# A minibinder for tRNA sulfurtransferase

The target is tRNA sulfurtransferase from Gammaproteobacteria.

Target sequence: MEVETVKAFGPNEVLLDIRSNDEVDEKPFMQEGVEVVALPFYKLSTKFGDLDQSKTYLLWCERGVMSRLQALYLSEQGFKNIKVYRP

Starting binder sequence: SILERERATVLRRFFALMRQVAAVVNRGEALGKDDSAEFERQMNKLKRKQDPLADEYTRLSELIAQQ

All structures and binding effects here are computed predictions, and none has been measured.

## The contacts with target Tyr73 and Tyr42

How does F15I, in the binder's first helix, affect affinity? Predicted affinity decreases, so the starting design remains the running best. Binder Phe15 lies against target Leu72, Tyr73 and Glu76, whereas isoleucine reaches only Tyr73. The shorter, branched side chain probably cannot span this stretch of target helix.

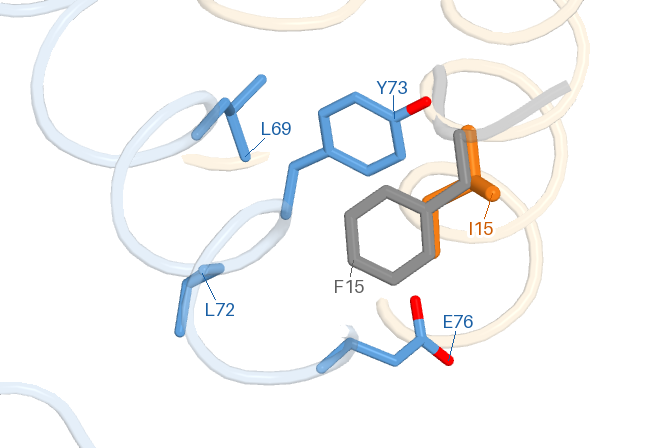
F15I beside target Leu69, Leu72, Tyr73 and Glu76, with the old side chain in gray, the new one in orange and target residues in blue. Throughout, dashed lines are the polar contacts of just the one model drawn; a bond that most other predictions lack is treated as absent in the text.

Does M43I, in the second helix, leave binding increased, decreased or unchanged? Predicted binding is greatly increased, and this variant becomes the running best. Methionine meets only target Tyr42, while isoleucine meets Phe41 too. Its more rigid hydrophobic shape may fit these rings better. The gain comes even though binder Asp34 loses its salt bridge to target Lys43.

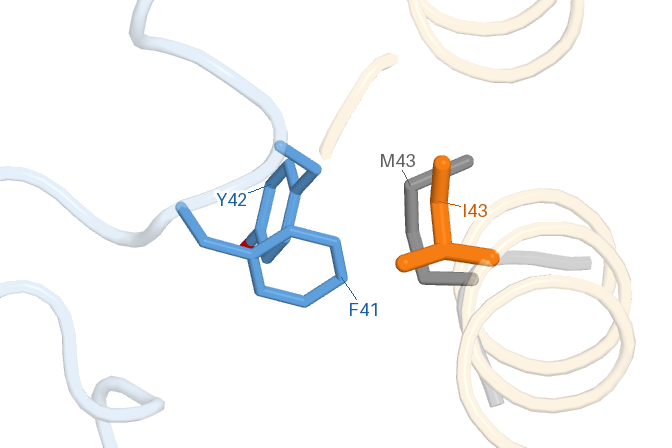
M43I beside target Phe41 and Tyr42.

Would adding E40F, one turn away, outperform the running best? Yes, it is predicted to bind better, and the mutation is kept alongside M43I. Glutamate has no stable contact with the target, but phenylalanine settles against target Tyr42, plausibly extending the nonpolar cover around that ring.

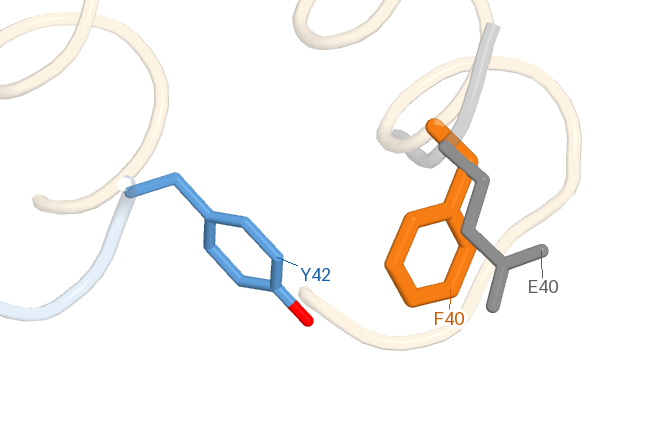
E40F beside target Tyr42.

## The margins and the target's arginines

Is A37P, early in the second helix, affinity-enhancing, affinity-reducing or neutral? It is neutral in the model and is not kept. Neither alanine nor proline makes lasting contact with the target. Proline often disrupts helices, but it is easier to accommodate near their beginning, which may apply here.

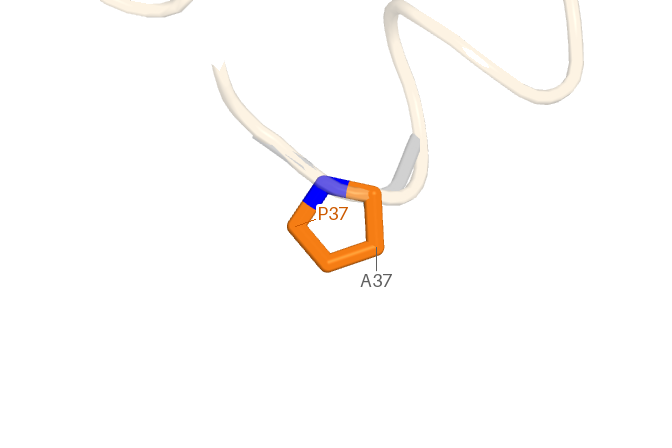
A37P, with no target residue near enough to show.

Is binding better after D55E and T58E together, both in the second helix? No, predicted binding is about the same, and the running best stands. Binder position 55 forms a salt bridge with target Arg63 using either acid. Binder Thr58 only grazes target Val65, while Glu58 rests against it and pairs with target Arg68 and Arg86. Exposed salt bridges may repay little more than the cost of displacing water from the charges.

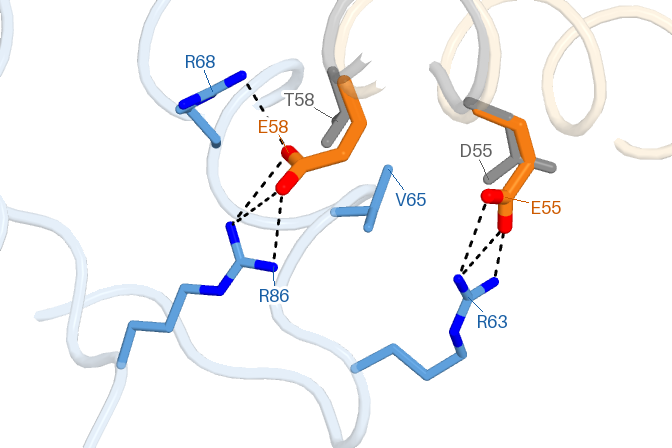
D55E and T58E beside target Arg63, Val65, Arg68 and Arg86.

What does V10A, in the first helix, do to affinity? It has no discernible predicted effect, so valine stays. Neither side chain steadily engages the target, and trimming this one removes nothing evident from the interface.

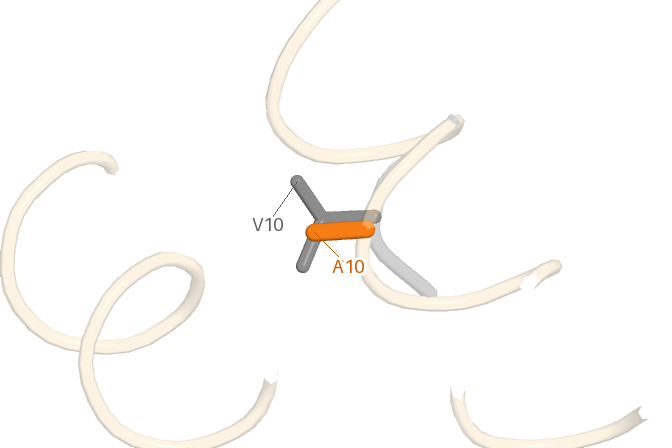
V10A, with no target residue within drawing range.

## The face from target Leu69 to Tyr42 and Thr46

With F14V in the first helix and Y57M in the second, does binding rise, fall or hold? It is predicted to fall, and the pair is set aside. Binder Phe14 covers target Met66, Leu69 and Gln70, but valine merely brushes Leu69. Binder Tyr57 touches target Leu69 and Leu72, and methionine retains only Leu69.

Elsewhere, binder Met18 and Arg19 gain packing on target Leu69 and Tyr73, respectively, while binder Ile43, Ala54 and Asp55 lose their partners, target Phe41, Leu69 and Arg63. Removing both rings seems to unsettle the interface, though neither mutation can be blamed individually.

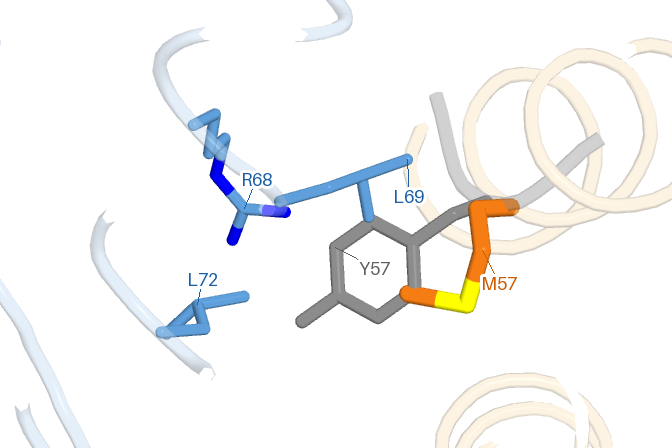
Y57M beside target Arg68, Leu69 and Leu72.

Would the V21W variant, altered in the first helix, beat the running best? No, it is expected to underperform, and valine stays. Binder Val21 fits against target Phe41 and Tyr42. Tryptophan keeps Tyr42 and hydrogen-bonds to its backbone, but gives up Phe41.

Binder Val25 and Phe40 also come away from target Tyr42, and binder Phe15 from target Met1, although binder Gln50 gains target Met66. The bulky indole probably crowds out neighbors worth more than its hydrogen bond.

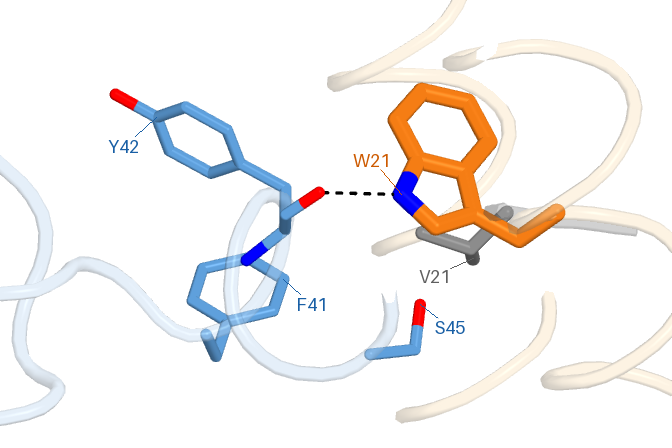
V21W beside target Phe41, Tyr42 and Ser45.

Does N26V, late in the first helix, enhance affinity, reduce it or act neutrally? The prediction is neutral, and the mutation is dropped. Asparagine and valine both just skim target Thr46, so polarity seems to matter little here. Binder Met18 gains target Phe41 and binder Phe15 loses target Met1, with no apparent net effect.

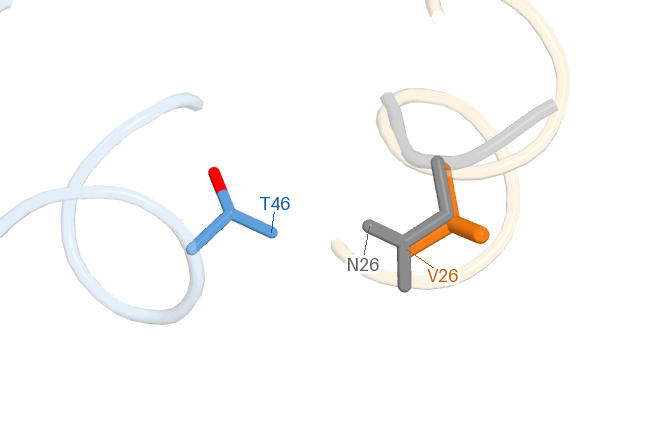
N26V beside target Thr46.

## The target helix from Val65 to Glu76

Is binding better with F15M in the first helix and Y57I in the second, or not? It is predicted to be far worse, and neither is kept. Methionine preserves binder Phe15's contacts with target Leu72, Tyr73 and Glu76, losing only Met1. Binder Ile57 holds target Leu69 but lets go of Leu72.

Binder Leu11, Phe14 and Ile43 also lose target Leu72, Gln70 and Phe41, respectively. Broad aromatic side chains may seat the helices in a way these replacements cannot, but the share due to each mutation is unknown.

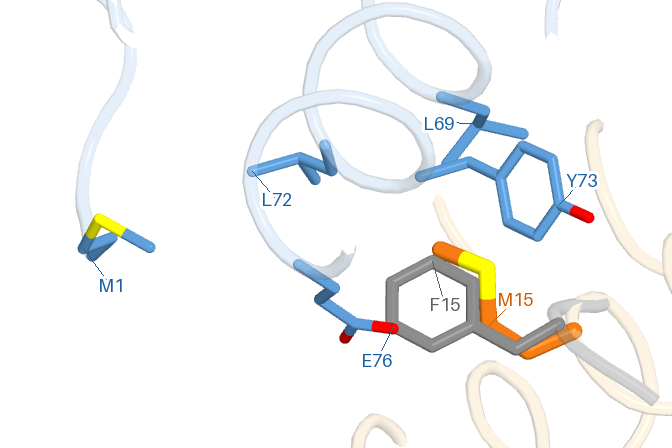
F15M beside target Met1, Leu69, Leu72, Tyr73 and Glu76.

How does affinity respond to R19P in the first helix combined with T58E in the second? Computed affinity increases, and both join M43I and E40F in the running best. Binder position 19 only grazes target Tyr73 as either arginine or proline. Binder Glu58 turns threonine's faint touch on target Val65 into packing and forms a salt bridge with target Arg86.

Binder Asp34 regains target Lys43, while binder Phe14 loses target Gln70 and binder Ile43 loses target Phe41. These contacts do not fully explain the gain. T58E has already appeared in a neutral pair, and proline usually strains a helix, so neither earns the credit alone.

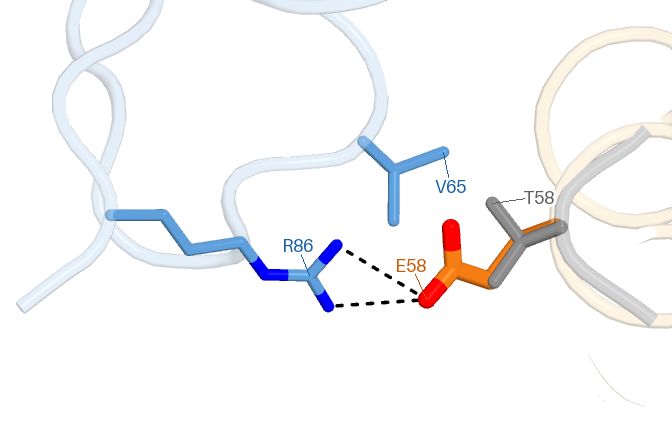
T58E beside target Val65 and Arg86.

Is binding increased, decreased or unchanged by R12K with F15L, both in the first helix? It is decreased in the model, so the running best stands. Binder position 12 has no steady target partner before or after. Leucine at 15 keeps target Tyr73 but loses Leu72 and Glu76, and binder Met18 slips off target Gln70. The resemblance to F15I makes the missing ring the likelier cause, although F15L is not tested alone.

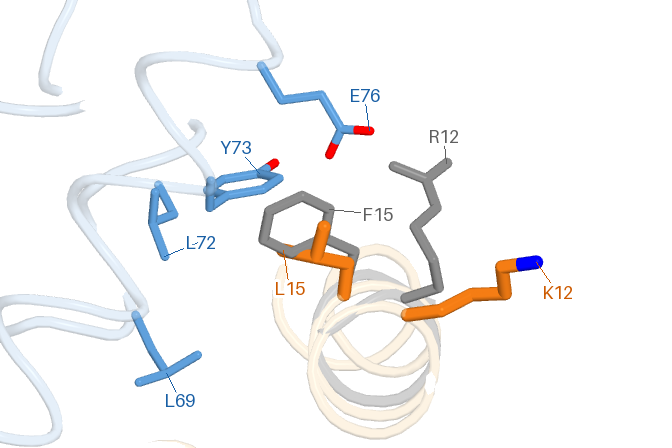
R12K and F15L, shown with target Leu69, Leu72, Tyr73 and Glu76.

## The outer surface and the rim near target Tyr42 and Ser45

Would E6R, near the binder's amino terminus, outperform the running best? No, the two are predicted to tie, and glutamate stays. Neither residue holds a contact with the target, which probably explains why reversing the charge matters so little.

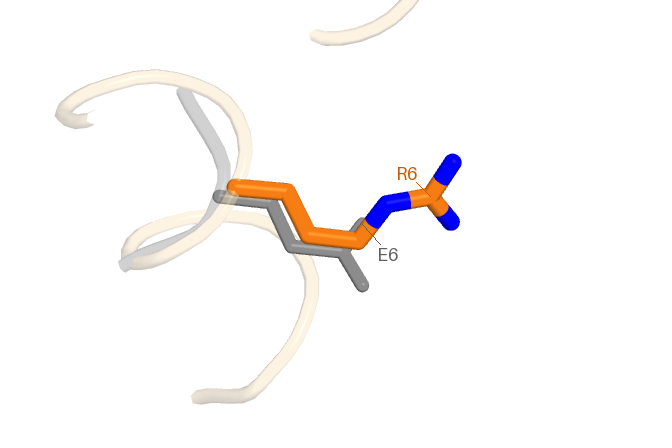
E6R, with no target residue close enough to appear.

Is the F39D variant, altered in the second helix, affinity-enhancing, affinity-reducing or neutral? It is computed to be neutral and is not carried forward. Binder Phe39 leans on target Tyr42, and aspartate loses that contact. However, binder Asp35 now hydrogen-bonds to target Tyr42 and forms a salt bridge with target Lys43, which binder Val25 also reaches. These contacts may compensate, or the ring may contribute little to begin with.

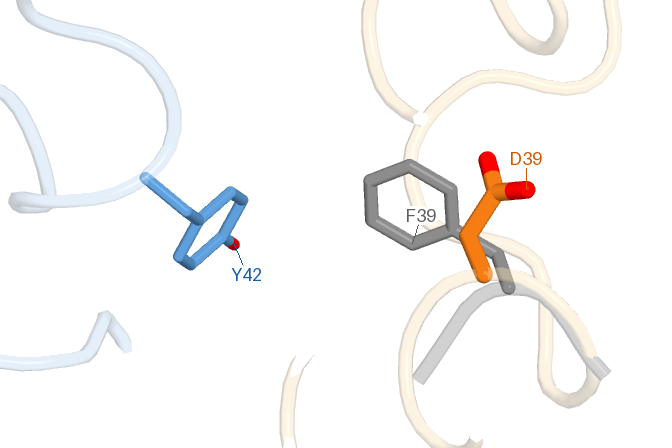
F39D, shown with target Tyr42.

Is binding better after A22E in the first helix? No, predicted binding is essentially unchanged, and alanine stays. Alanine scarcely reaches target Ser45 and Thr46, whereas glutamate lies against both and hydrogen-bonds to target Ser45 and Tyr73. Meanwhile, binder Met18 loses target Gln70. That loss, or the cost of partly burying a charge, may cancel the new bonds.

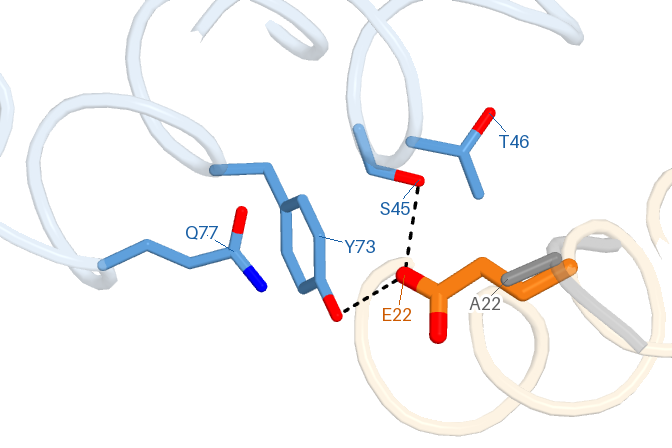
A22E beside target Ser45, Thr46, Tyr73 and Gln77.

What effect does N26R, one turn farther along, have on affinity? The model shows no discernible effect, so asparagine remains. The longer arginine rests on target Thr46, which asparagine only skims. Together with N26V, this suggests a tolerant edge position where closer contact adds little.

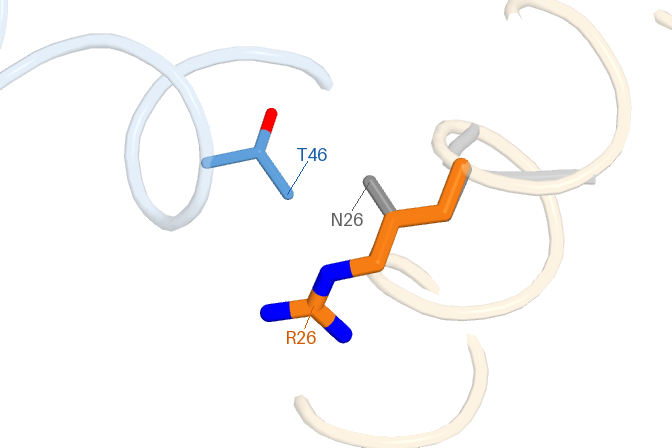
N26R beside target Thr46.

Do A22E and D55E, one in each helix, strengthen binding, weaken it or leave it alone? Predicted binding stays about level, and neither is adopted. Binder Glu22 again goes beyond alanine's light touch, meeting target Ser45 and Thr46 and hydrogen-bonding to Ser45 and Tyr73, while binder Met18 again loses target Gln70. Binder Glu55 preserves aspartate's salt bridge to target Arg63, so either acid appears long enough.

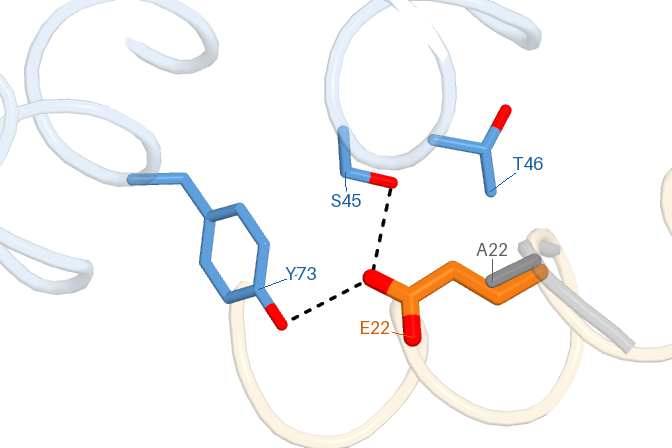
A22E beside target Ser45, Thr46 and Tyr73.

## The packing on target Tyr42 and Leu69

Would T9I in the first helix with F40M in the second beat the running best? No, a tie is predicted, and the pair is left out. Binder position 9 makes no stable target contact in either form. Methionine at 40 lies against target Tyr42 as phenylalanine does, suggesting that nonpolar cover matters more here than an aromatic ring.

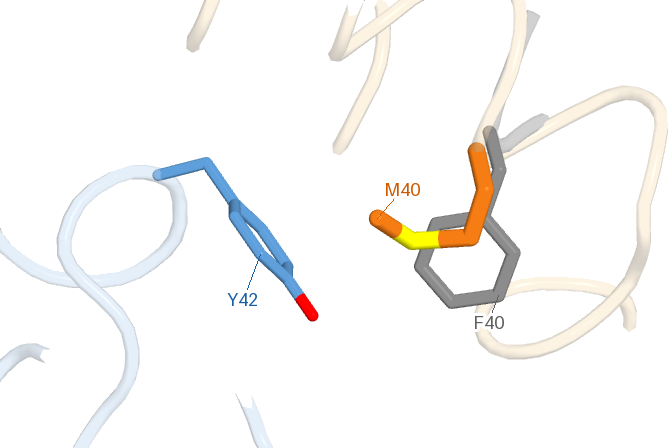
F40M beside target Tyr42.

Does F14Y, in the first helix, count as enhancing, reducing or neutral for affinity? It is predicted to be neutral, and phenylalanine stays. Binder Phe14 contacts target Met66 and Leu69. Tyrosine keeps Leu69, loses Met66 and adds a hydrogen bond to target Gln70. With the ring preserved, this looks like an even trade.

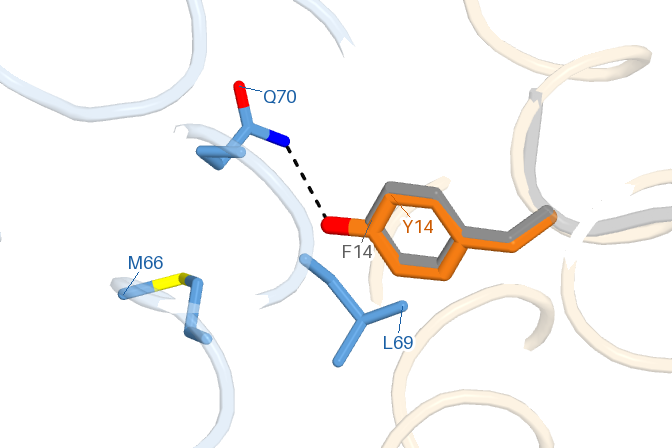
F14Y beside target Met66, Leu69 and Gln70.

## The whole interface

The best design overall carries R19P, E40F, M43I and T58E. It is predicted to bind far better than the start, and its interface is modelled with confidence.

Its sequence is: SILERERATVLRRFFALMPQVAAVVNRGEALGKDDSAEFFRQINKLKRKQDPLADEYERLSELIAQQ

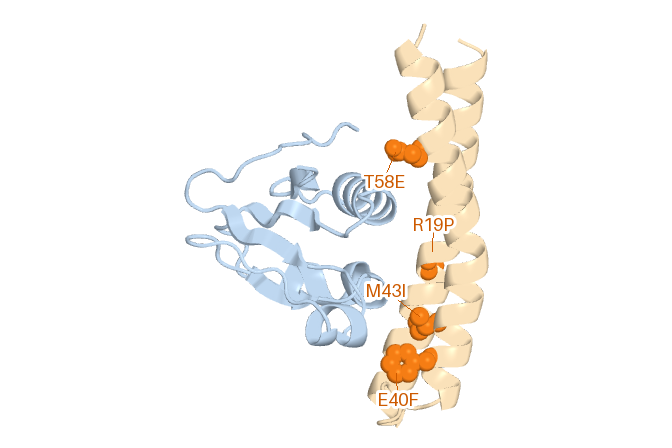
The final complex, with the target in pale blue, the binder in pale orange and the side chains changed by R19P, E40F, M43I and T58E as orange spheres.

What does this target want from a binder? The predictions favor hydrophobic cover over two patches. The first, around target Met66, Leu69, Leu72 and Tyr73, is met by binder Leu11, Phe14, Phe15, Met18, Ala54 and Tyr57. Phenylalanine is preferred at 15, and either phenylalanine or tyrosine serves at 14. The case for rings at 14 and 57 is less certain, since they are removed only in paired mutations.

The second patch, target Phe41 and Tyr42, is met by binder Val21, Val25, Phe39, Phe40, Ile43 and Lys47. Here the predictions favor isoleucine over methionine at 43, a sizeable nonpolar residue at 40 and compact valine at 21, while the ring at 39 appears replaceable.

Around these patches, binder Glu29, Asp34, Asp55 and Glu58 pair with target Lys47, Lys43, Arg63 and Arg86, respectively. Acids suit this rim, although Glu58 shows a predicted gain only when introduced with Pro19. The predictions argue against swapping binder Phe15 for an aliphatic residue, removing aromatic rings in pairs around target Leu69, or crowding target Tyr42 with tryptophan at binder position 21. They offer little reward for extra hydrogen bonds alone, or for changing residues that do not reach the target.